# Redesigning a nanobody against an EfeO-type cupredoxin-like domain

Target sequence: MPLQITGVITDRSVTISPDGFGAGPVVITIANETKDSHTLTLEGPRVSERVGPINPADTAAIQKTLPEGEYTVTTATANDEGDIDPGKIKVGPERESGSGELLLP

Starting nanobody: QVQLQESGGGLVEAGGSLRLSCLGSGLISSLFKMGWFRQAPGKEREFVASIIIEYGRTNYADSVKGRFTISRDNAKNTVYLQMSSLKPEDTAVYYCAGRAEGKPRVWGQGTQVTVSS

In silico complex, binder last:
């Protein structure tokens, strides 16, 4: 079961929450809170995933299995405007499989 | 501090080629992105091309796609802009720029490119 992660493009930075987790499948849902359309790129040692353009007030998602490593999330407008800082994600050792078991006393 | 120095500008005929260089010095390891912008007389500065330092991913303005190529020589801390199929509309002062997290862009002094018709 993929880990659900939220990304937000603001006028100052890309924020990722949570920004630290174990390796495995993820869904990163990105909301654009700026007035410009952005293309967002997730990059790491063996990963390059791009989504967008994401229009103002809209969302998009990246579905990917992330191996252990450090990842950078950058954005660009068509004219590469703005000084939006990249987001950072630290992916640690592989997660234990999500439990399929419901509450066990 | 990061300092950027452009070179390679000049006068060239339409359809010609020119290569600009941007030499970085100082705390250049702090940069995550470098790029080129240009400003024609009476116009606002506009984006031309960029490169993400760590991964080498490039981005281009639509007006230059297929004609310009940005590249980087990691060993020399130098970013290049190879310009081909130049048009009079490409006439501008070209600026190198660098970007570090949490800091404003750093700009070079600019180099003039003039494309004669």
């Amino acid at each position: 079961m993929p880990l659900q992660i939220t990304g937000v493009i603001t006028d100052r930075s890309v924020t990722i929450s949570p920004d630290g987790f174990g390796a495995g499948p993820v869904v990163i849902t990105i909301a654009n809170e700026t007035k410009d359309s952005h293309t967002l790129t997730l990059e790491g040692p063996r990963v390059s995933e791009r989504v967008g353009p994401i229009n103002p007030a809209d969302t998009a998602a990246i579905q990917k299995t992330l191996p252990e490593g450090e990842y950078t999330v950058t954005t660009a407008t068509a004219n590469d405007e703005g000084d939006i800082d990249p987001g950072k994600i630290k992916v640690g050792p592989e997660r234990e499989s999500g439990s399929g078991e419901l509450l066990l006393p | 501090q990061v300092q950027l120095q452009e070179s390679g500008g000049g006068l060239v005929e339409a359809g010609g080629s020119l290569r600009l260089s941007c030499l970085g010095s100082g705390l250049i390891s702090s940069l995550f992105k470098m790029g080129w912008f240009r400003q024609a007389p009476g116009k606002e500065r506009e984006f031309v091309a960029s490169i993400i330092i760590e991964y080498g991913r490039t981005n281009y303005a639509d007006s230059v796609k297929g004609r310009f190529t940005i590249s980087r020589d990691n060993a020399k801390n130098t970013v290049y802009l190879q310009m081909s199929s130049l048009k009079p509309e490409d006439t501008a002062v070209y600026y190198c720029a660098g970007r570090a997290e949490g800091k404003p862009r750093v700009w070079g002094q600019g180099t003039q490119v003039t494309v004669s018709s």

Our target is an EfeO-type cupredoxin-like domain-containing protein from a Thermoleophilaceae bacterium. The site joins a strand surface, carrying T41, E43, R50 and T74, to an acidic loop containing D80, E81, D83 and D85.

The nanobody meets the strands with Y55 and R57 from CDR2. Its K33, S50, R99 and R105 engage the loop's aspartates, while its F32 rests on target P86. Residues are numbered sequentially along each chain, without an antibody scheme. Every structure and outcome here comes from computation, and none has been measured.

## R57T

We begin with R57T, which scores level with the starting design. Arginine lies against target T41, forms a salt bridge with E43 and hydrogen-bonds to T74. Threonine offers only a hydrogen bond to E43, but binder I52 now leans on target T74, and the backbone of binder T58 bonds to target R50. These additions may offset what is lost. We keep R57.

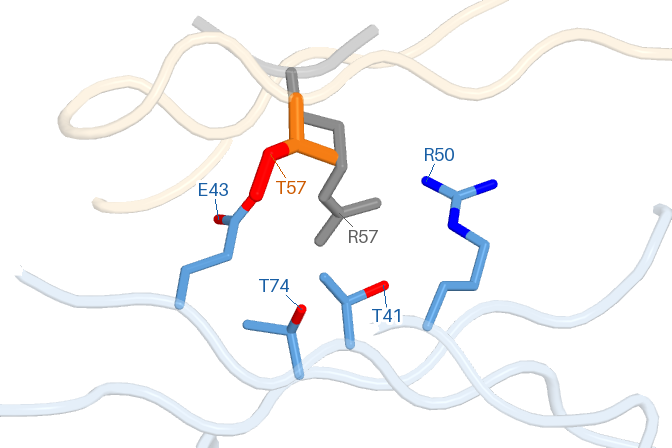
R57T near target T41, E43, R50 and T74, with the old side chain gray, the new one orange and target residues blue. Only one of the repeated predictions is pictured each time, with dashes for its possible hydrogen bonds; only those that persist from model to model count as bonds in the text.

## S50K/Y55K

S50K/Y55K brings a large predicted loss. Serine's hydrogen bond to target D80 and tyrosine's packing against E43 and G44 have no identifiable replacements, because the variant cannot be placed reliably. Positive charge alone is apparently insufficient, even beside acidic residues.

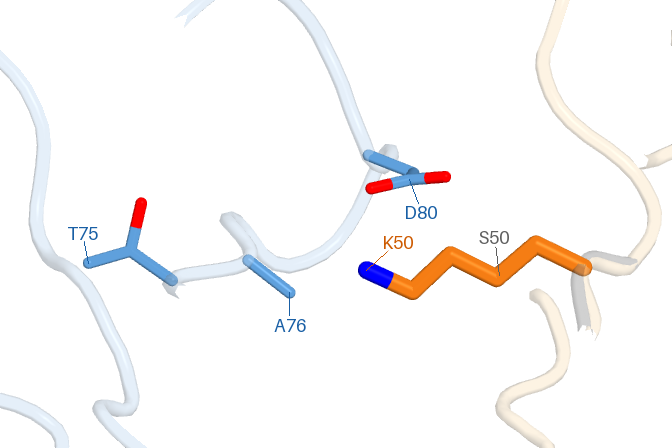
S50K laid onto the earlier design's pose, beside target T75, A76 and D80.

## R99F

With R99F, predicted binding is essentially unchanged. The salt bridges to target D83 and D85 give way to a ring resting on E81. Binder S50 and N59 also pick up target E81, and binder I52 meets T74, which may compensate. The change is not kept.

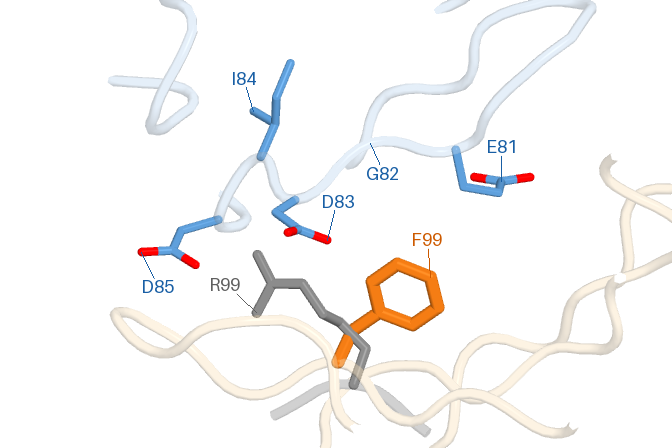
R99F beside the target loop from E81 to D85.

## K33R/R105W

K33R/R105W scores below the starting design. The original residues form salt bridges with target D80 and D83, respectively, and the variant's pose is uncertain. Tryptophan removes a charge and arginine reshapes another, so either could be responsible.

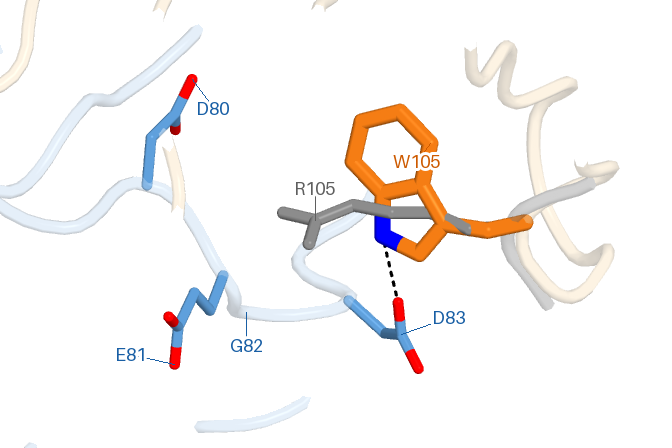
R105W with target D80, E81, G82 and D83.

## R57Y/R99K

R57Y/R99K is a poorer predicted binder. It replaces the arginines that pair with target E43 and with D83 and D85. Tyrosine cannot form a salt bridge, and lysine has fewer hydrogen-bond donors, but without a dependable structure we cannot say which matters.

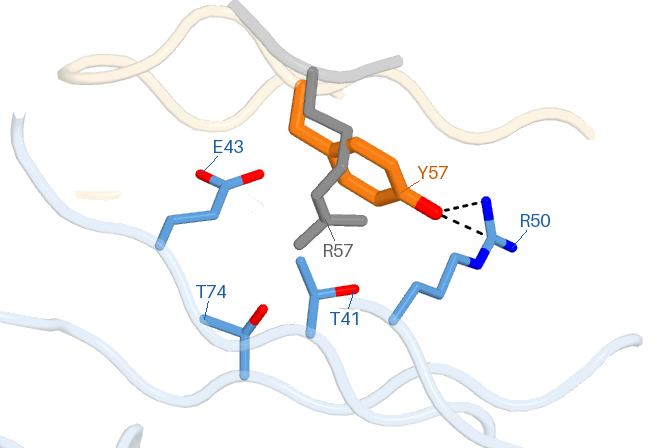
R57Y among target T41, E43, R50 and T74.

## G102K

G102K makes no appreciable difference to predicted binding. This position bonds to target D85 through its backbone, which lysine does too, and that probably explains the tolerance. Binder N59 gains a hydrogen bond to target E81 without evident benefit, and glycine stays.

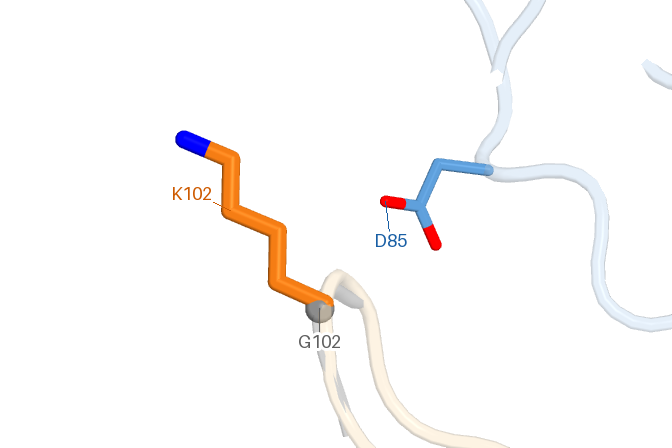
G102K next to target D85.

## I52V/R105L

Predicted binding is much weaker with I52V/R105L. Isoleucine only grazes target E43 and T74, whereas arginine bonds to the G82 backbone and pairs with D83. Losing that charge is a plausible cost, though the changes come together and their new contacts are unresolved.

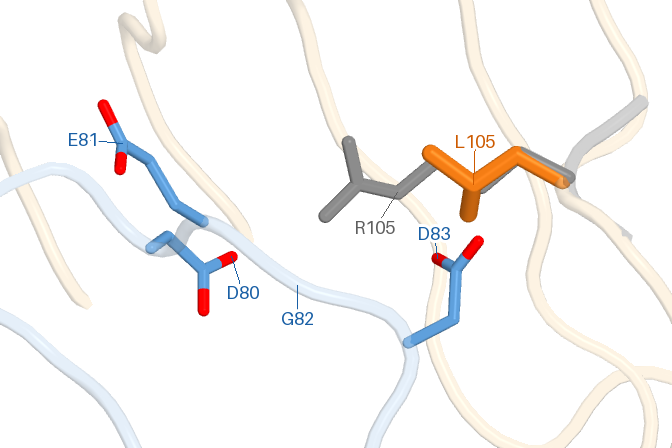
R105L superimposed on the earlier design's pose, with target D80 through D83.

## Y55N/R57N

Y55N/R57N scores far below the starting design. The original side chains cover target T41, E43 and G44. No trustworthy pose emerges, but short, neutral asparagines would be expected to cover less surface and forfeit the E43 salt bridge.

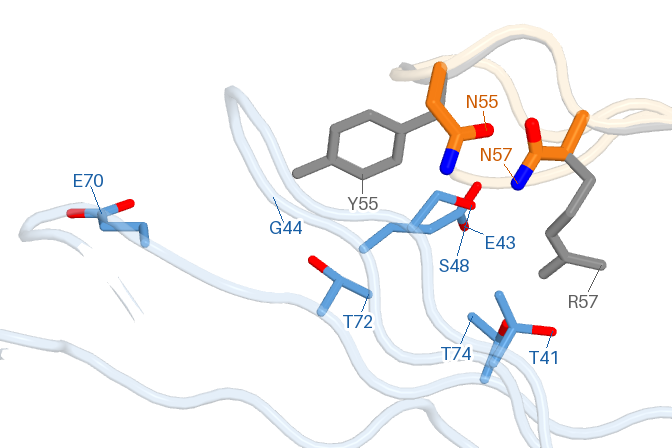
Y55N and R57N laid onto the earlier design's pose, near target T41, E43, G44 and T74.

## R99L/G102N

R99L/G102N gives a predicted loss. Leucine cannot reproduce arginine's salt bridges to target D83 and D85, and asparagine might disturb glycine's backbone bond to D85. Yet each position has tolerated another substitution, and this variant's placement is unclear, so the contacts leave the result unexplained.

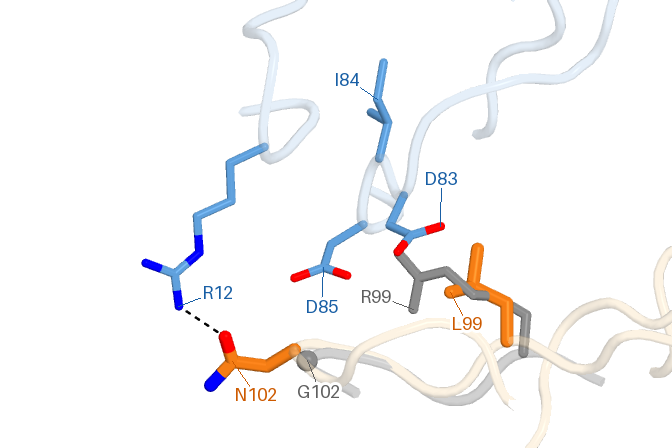
R99L and G102N with target R12, D83, I84 and D85.

## S50N/R57T

S50N/R57T scores above the starting design and becomes the best design so far. Asparagine, like serine, hydrogen-bonds to target D80. Threonine touches target T41 and replaces the E43 salt bridge with a hydrogen bond. Elsewhere, binder N59 bonds to target R50, and binder R105 gains a salt bridge to D80. Since R57T alone is neutral, the gain appears to need N50, whose longer amide may hold the loop more favorably.

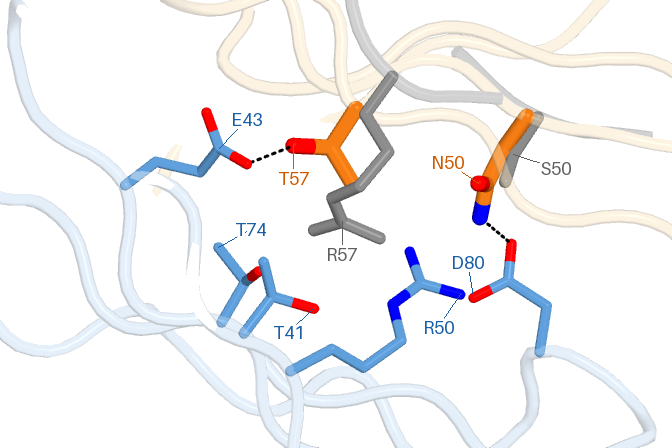
S50N and R57T with target T41, E43, R50, T74 and D80.

## I52H/Y55F

I52H/Y55F is a far poorer predicted binder than the best design so far. In that design, I52 sits against target T74, while Y55 covers E43, G44 and P45 and bonds to the E70 backbone. Phenylalanine lacks the hydroxyl and histidine makes a greasy contact polar, but an uncertain pose leaves both explanations tentative.

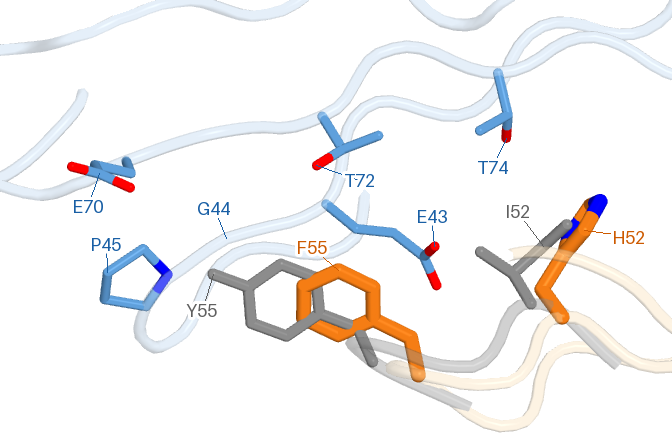
I52H and Y55F near target E43, G44, P45, E70 and T74.

## Y55S/N59E

For Y55S/N59E, the predicted loss is large. Serine removes the ring lying over target E43 to P45, and glutamate replaces a hydrogen-bond partner of target R50. Glutamate could in principle pair with that arginine, but it also brings negative charge to an acidic site. Neither new residue can be located with confidence.

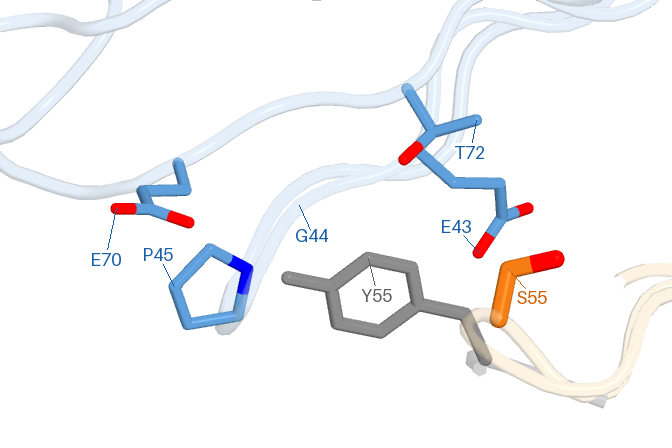
Y55S overlaid on the earlier design's pose, beside target E43, G44, P45 and E70.

## F32M

F32M, on its own, scores far below the best design so far. Phenylalanine rests against target P86, and flat aromatic faces suit proline rings. Flexible methionine probably cannot match that fit, although there is no reliable complex to inspect.

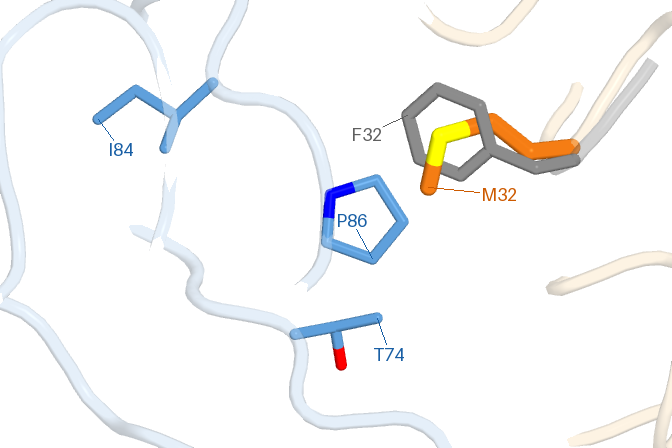
F32M with target T74, I84 and P86.

## R105M

Predicted binding is weaker with R105M. Arginine forms salt bridges to target D80 and D83 and bonds to the D80 backbone, whereas methionine merely lies against E81. A new contact between binder F32 and target T74 does not make up the difference, suggesting that this position depends on charge and hydrogen bonding.

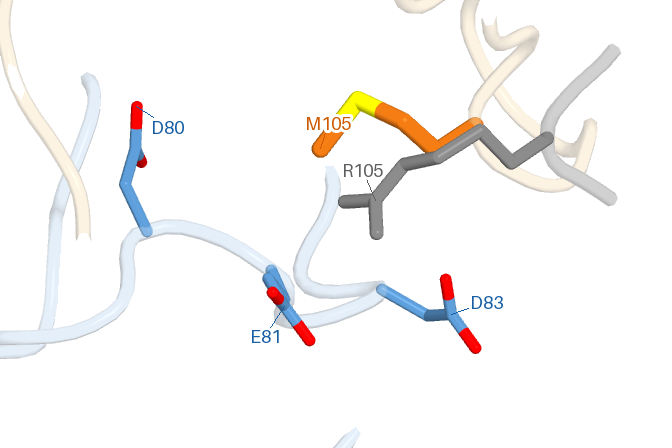
R105M beside target D80, E81 and D83.

## F32I/Y55T

F32I/Y55T produces a large predicted loss. Smaller, branched side chains replace the rings on target P86 and on E43 to P45. Their contacts cannot be assigned, but the result is consistent with a preference for aromatic packing.

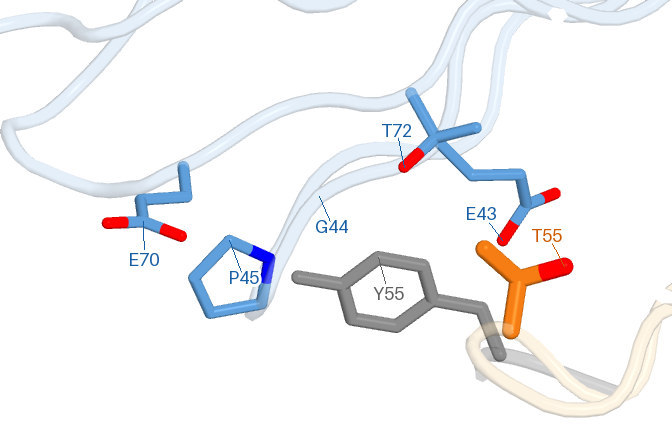
Y55T laid onto the earlier design's pose, near target E43, G44, P45 and E70.

## K33H

K33H makes a much poorer predicted binder. Lysine forms a salt bridge with target D80, while the histidine variant has no convincing pose. Shorter and mostly uncharged at neutral pH, histidine likely lacks both the reach and the charge.

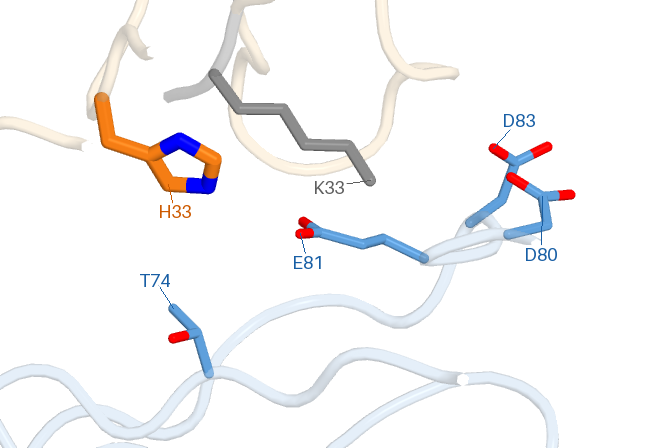
K33H with target T74, D80, E81 and D83.

## I52Y/R99F

I52Y/R99F brings a predicted gain, and both changes are carried forward. Tyrosine keeps isoleucine's packing on target T74 and adds a hydrogen bond to it. Phenylalanine gives up the salt bridges to target D83 and D85 and only brushes the loop. Binder R105 loses its D80 salt bridge but gains hydrogen bonds with target G82 and D83. R99F alone is neutral in the starting design, which points toward Y52, though neither change is isolated in this background.

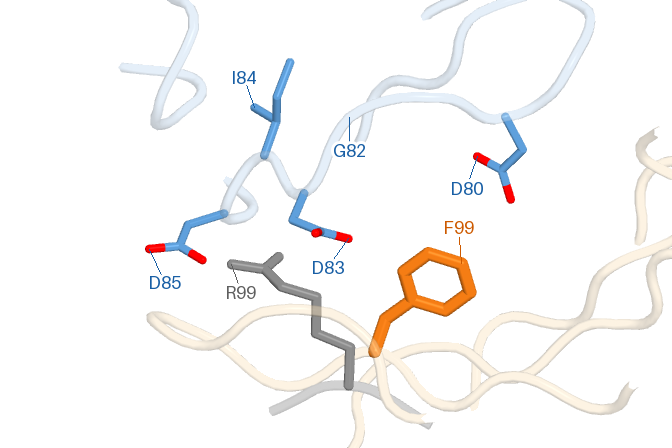
R99F near target D80, G82, D83, I84 and D85.

## T57R

With T57R, predicted binding is stronger, and we keep the change. Threonine contacts only target E43. Arginine forms a salt bridge there, lies along T41 and bonds to T74. That apparently outweighs the nearby positive charge of target R50 and the loss of binder Y55's bond to target E70. The same two residues tie in the starting design, so arginine's advantage seems to depend on its surroundings.

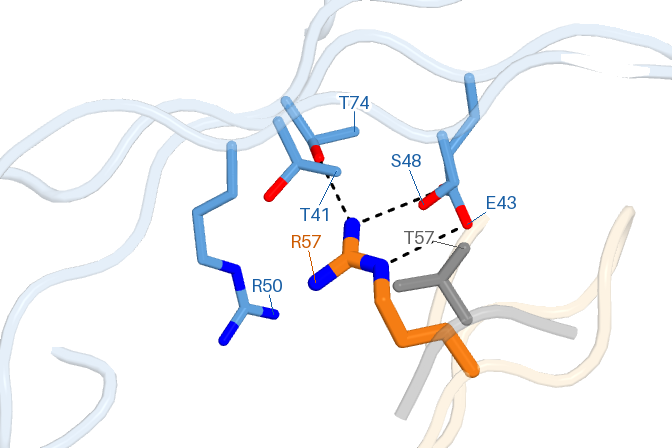
T57R among target T41, E43, S48, R50 and T74.

## S50N/I52Y/R99F

The best design overall is: QVQLQESGGGLVEAGGSLRLSCLGSGLISSLFKMGWFRQAPGKEREFVANIYIEYGRTNYADSVKGRFTISRDNAKNTVYLQMSSLKPEDTAVYYCAGFAEGKPRVWGQGTQVTVSS

With position 57 back to arginine, it differs from the start by S50N/I52Y/R99F. It scores far above the starting nanobody, and its interface is predicted with moderate confidence.

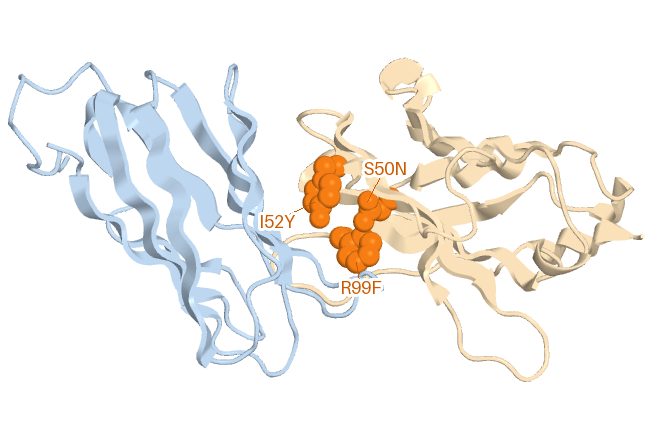
The whole final complex, with the target pale blue, the binder pale orange and the side chains that differ from the start as orange spheres.

## What this target wants

At the acidic loop, the predictions favor well-placed cations and hydrogen-bond donors: binder K33 and N50 on target D80, and binder R105 on D83 and the neighboring backbone. Framework F37 and F47 pack around that same D80. Further along, binder F32 supplies a ring for target P86, and binder E101 pairs with target K88. Binder position 99 can do without its charge when it is phenylalanine, and position 102 contributes through its backbone.

On the strands, the predictions favor large side chains that combine packing with polar groups: binder Y52 on target T74, Y55 over E43 and G44, and R57 spanning T41, E43 and T74.

They argue against methionine at binder position 32, histidine at 33 and hydrophobic replacements for R105. Every variant lacking Y55 also scores far lower, though always with a second change alongside. Added positive charge brings no predicted gain by itself, so the expected advantage lies in keeping the aromatic contacts and putting each charge where it can reach a partner.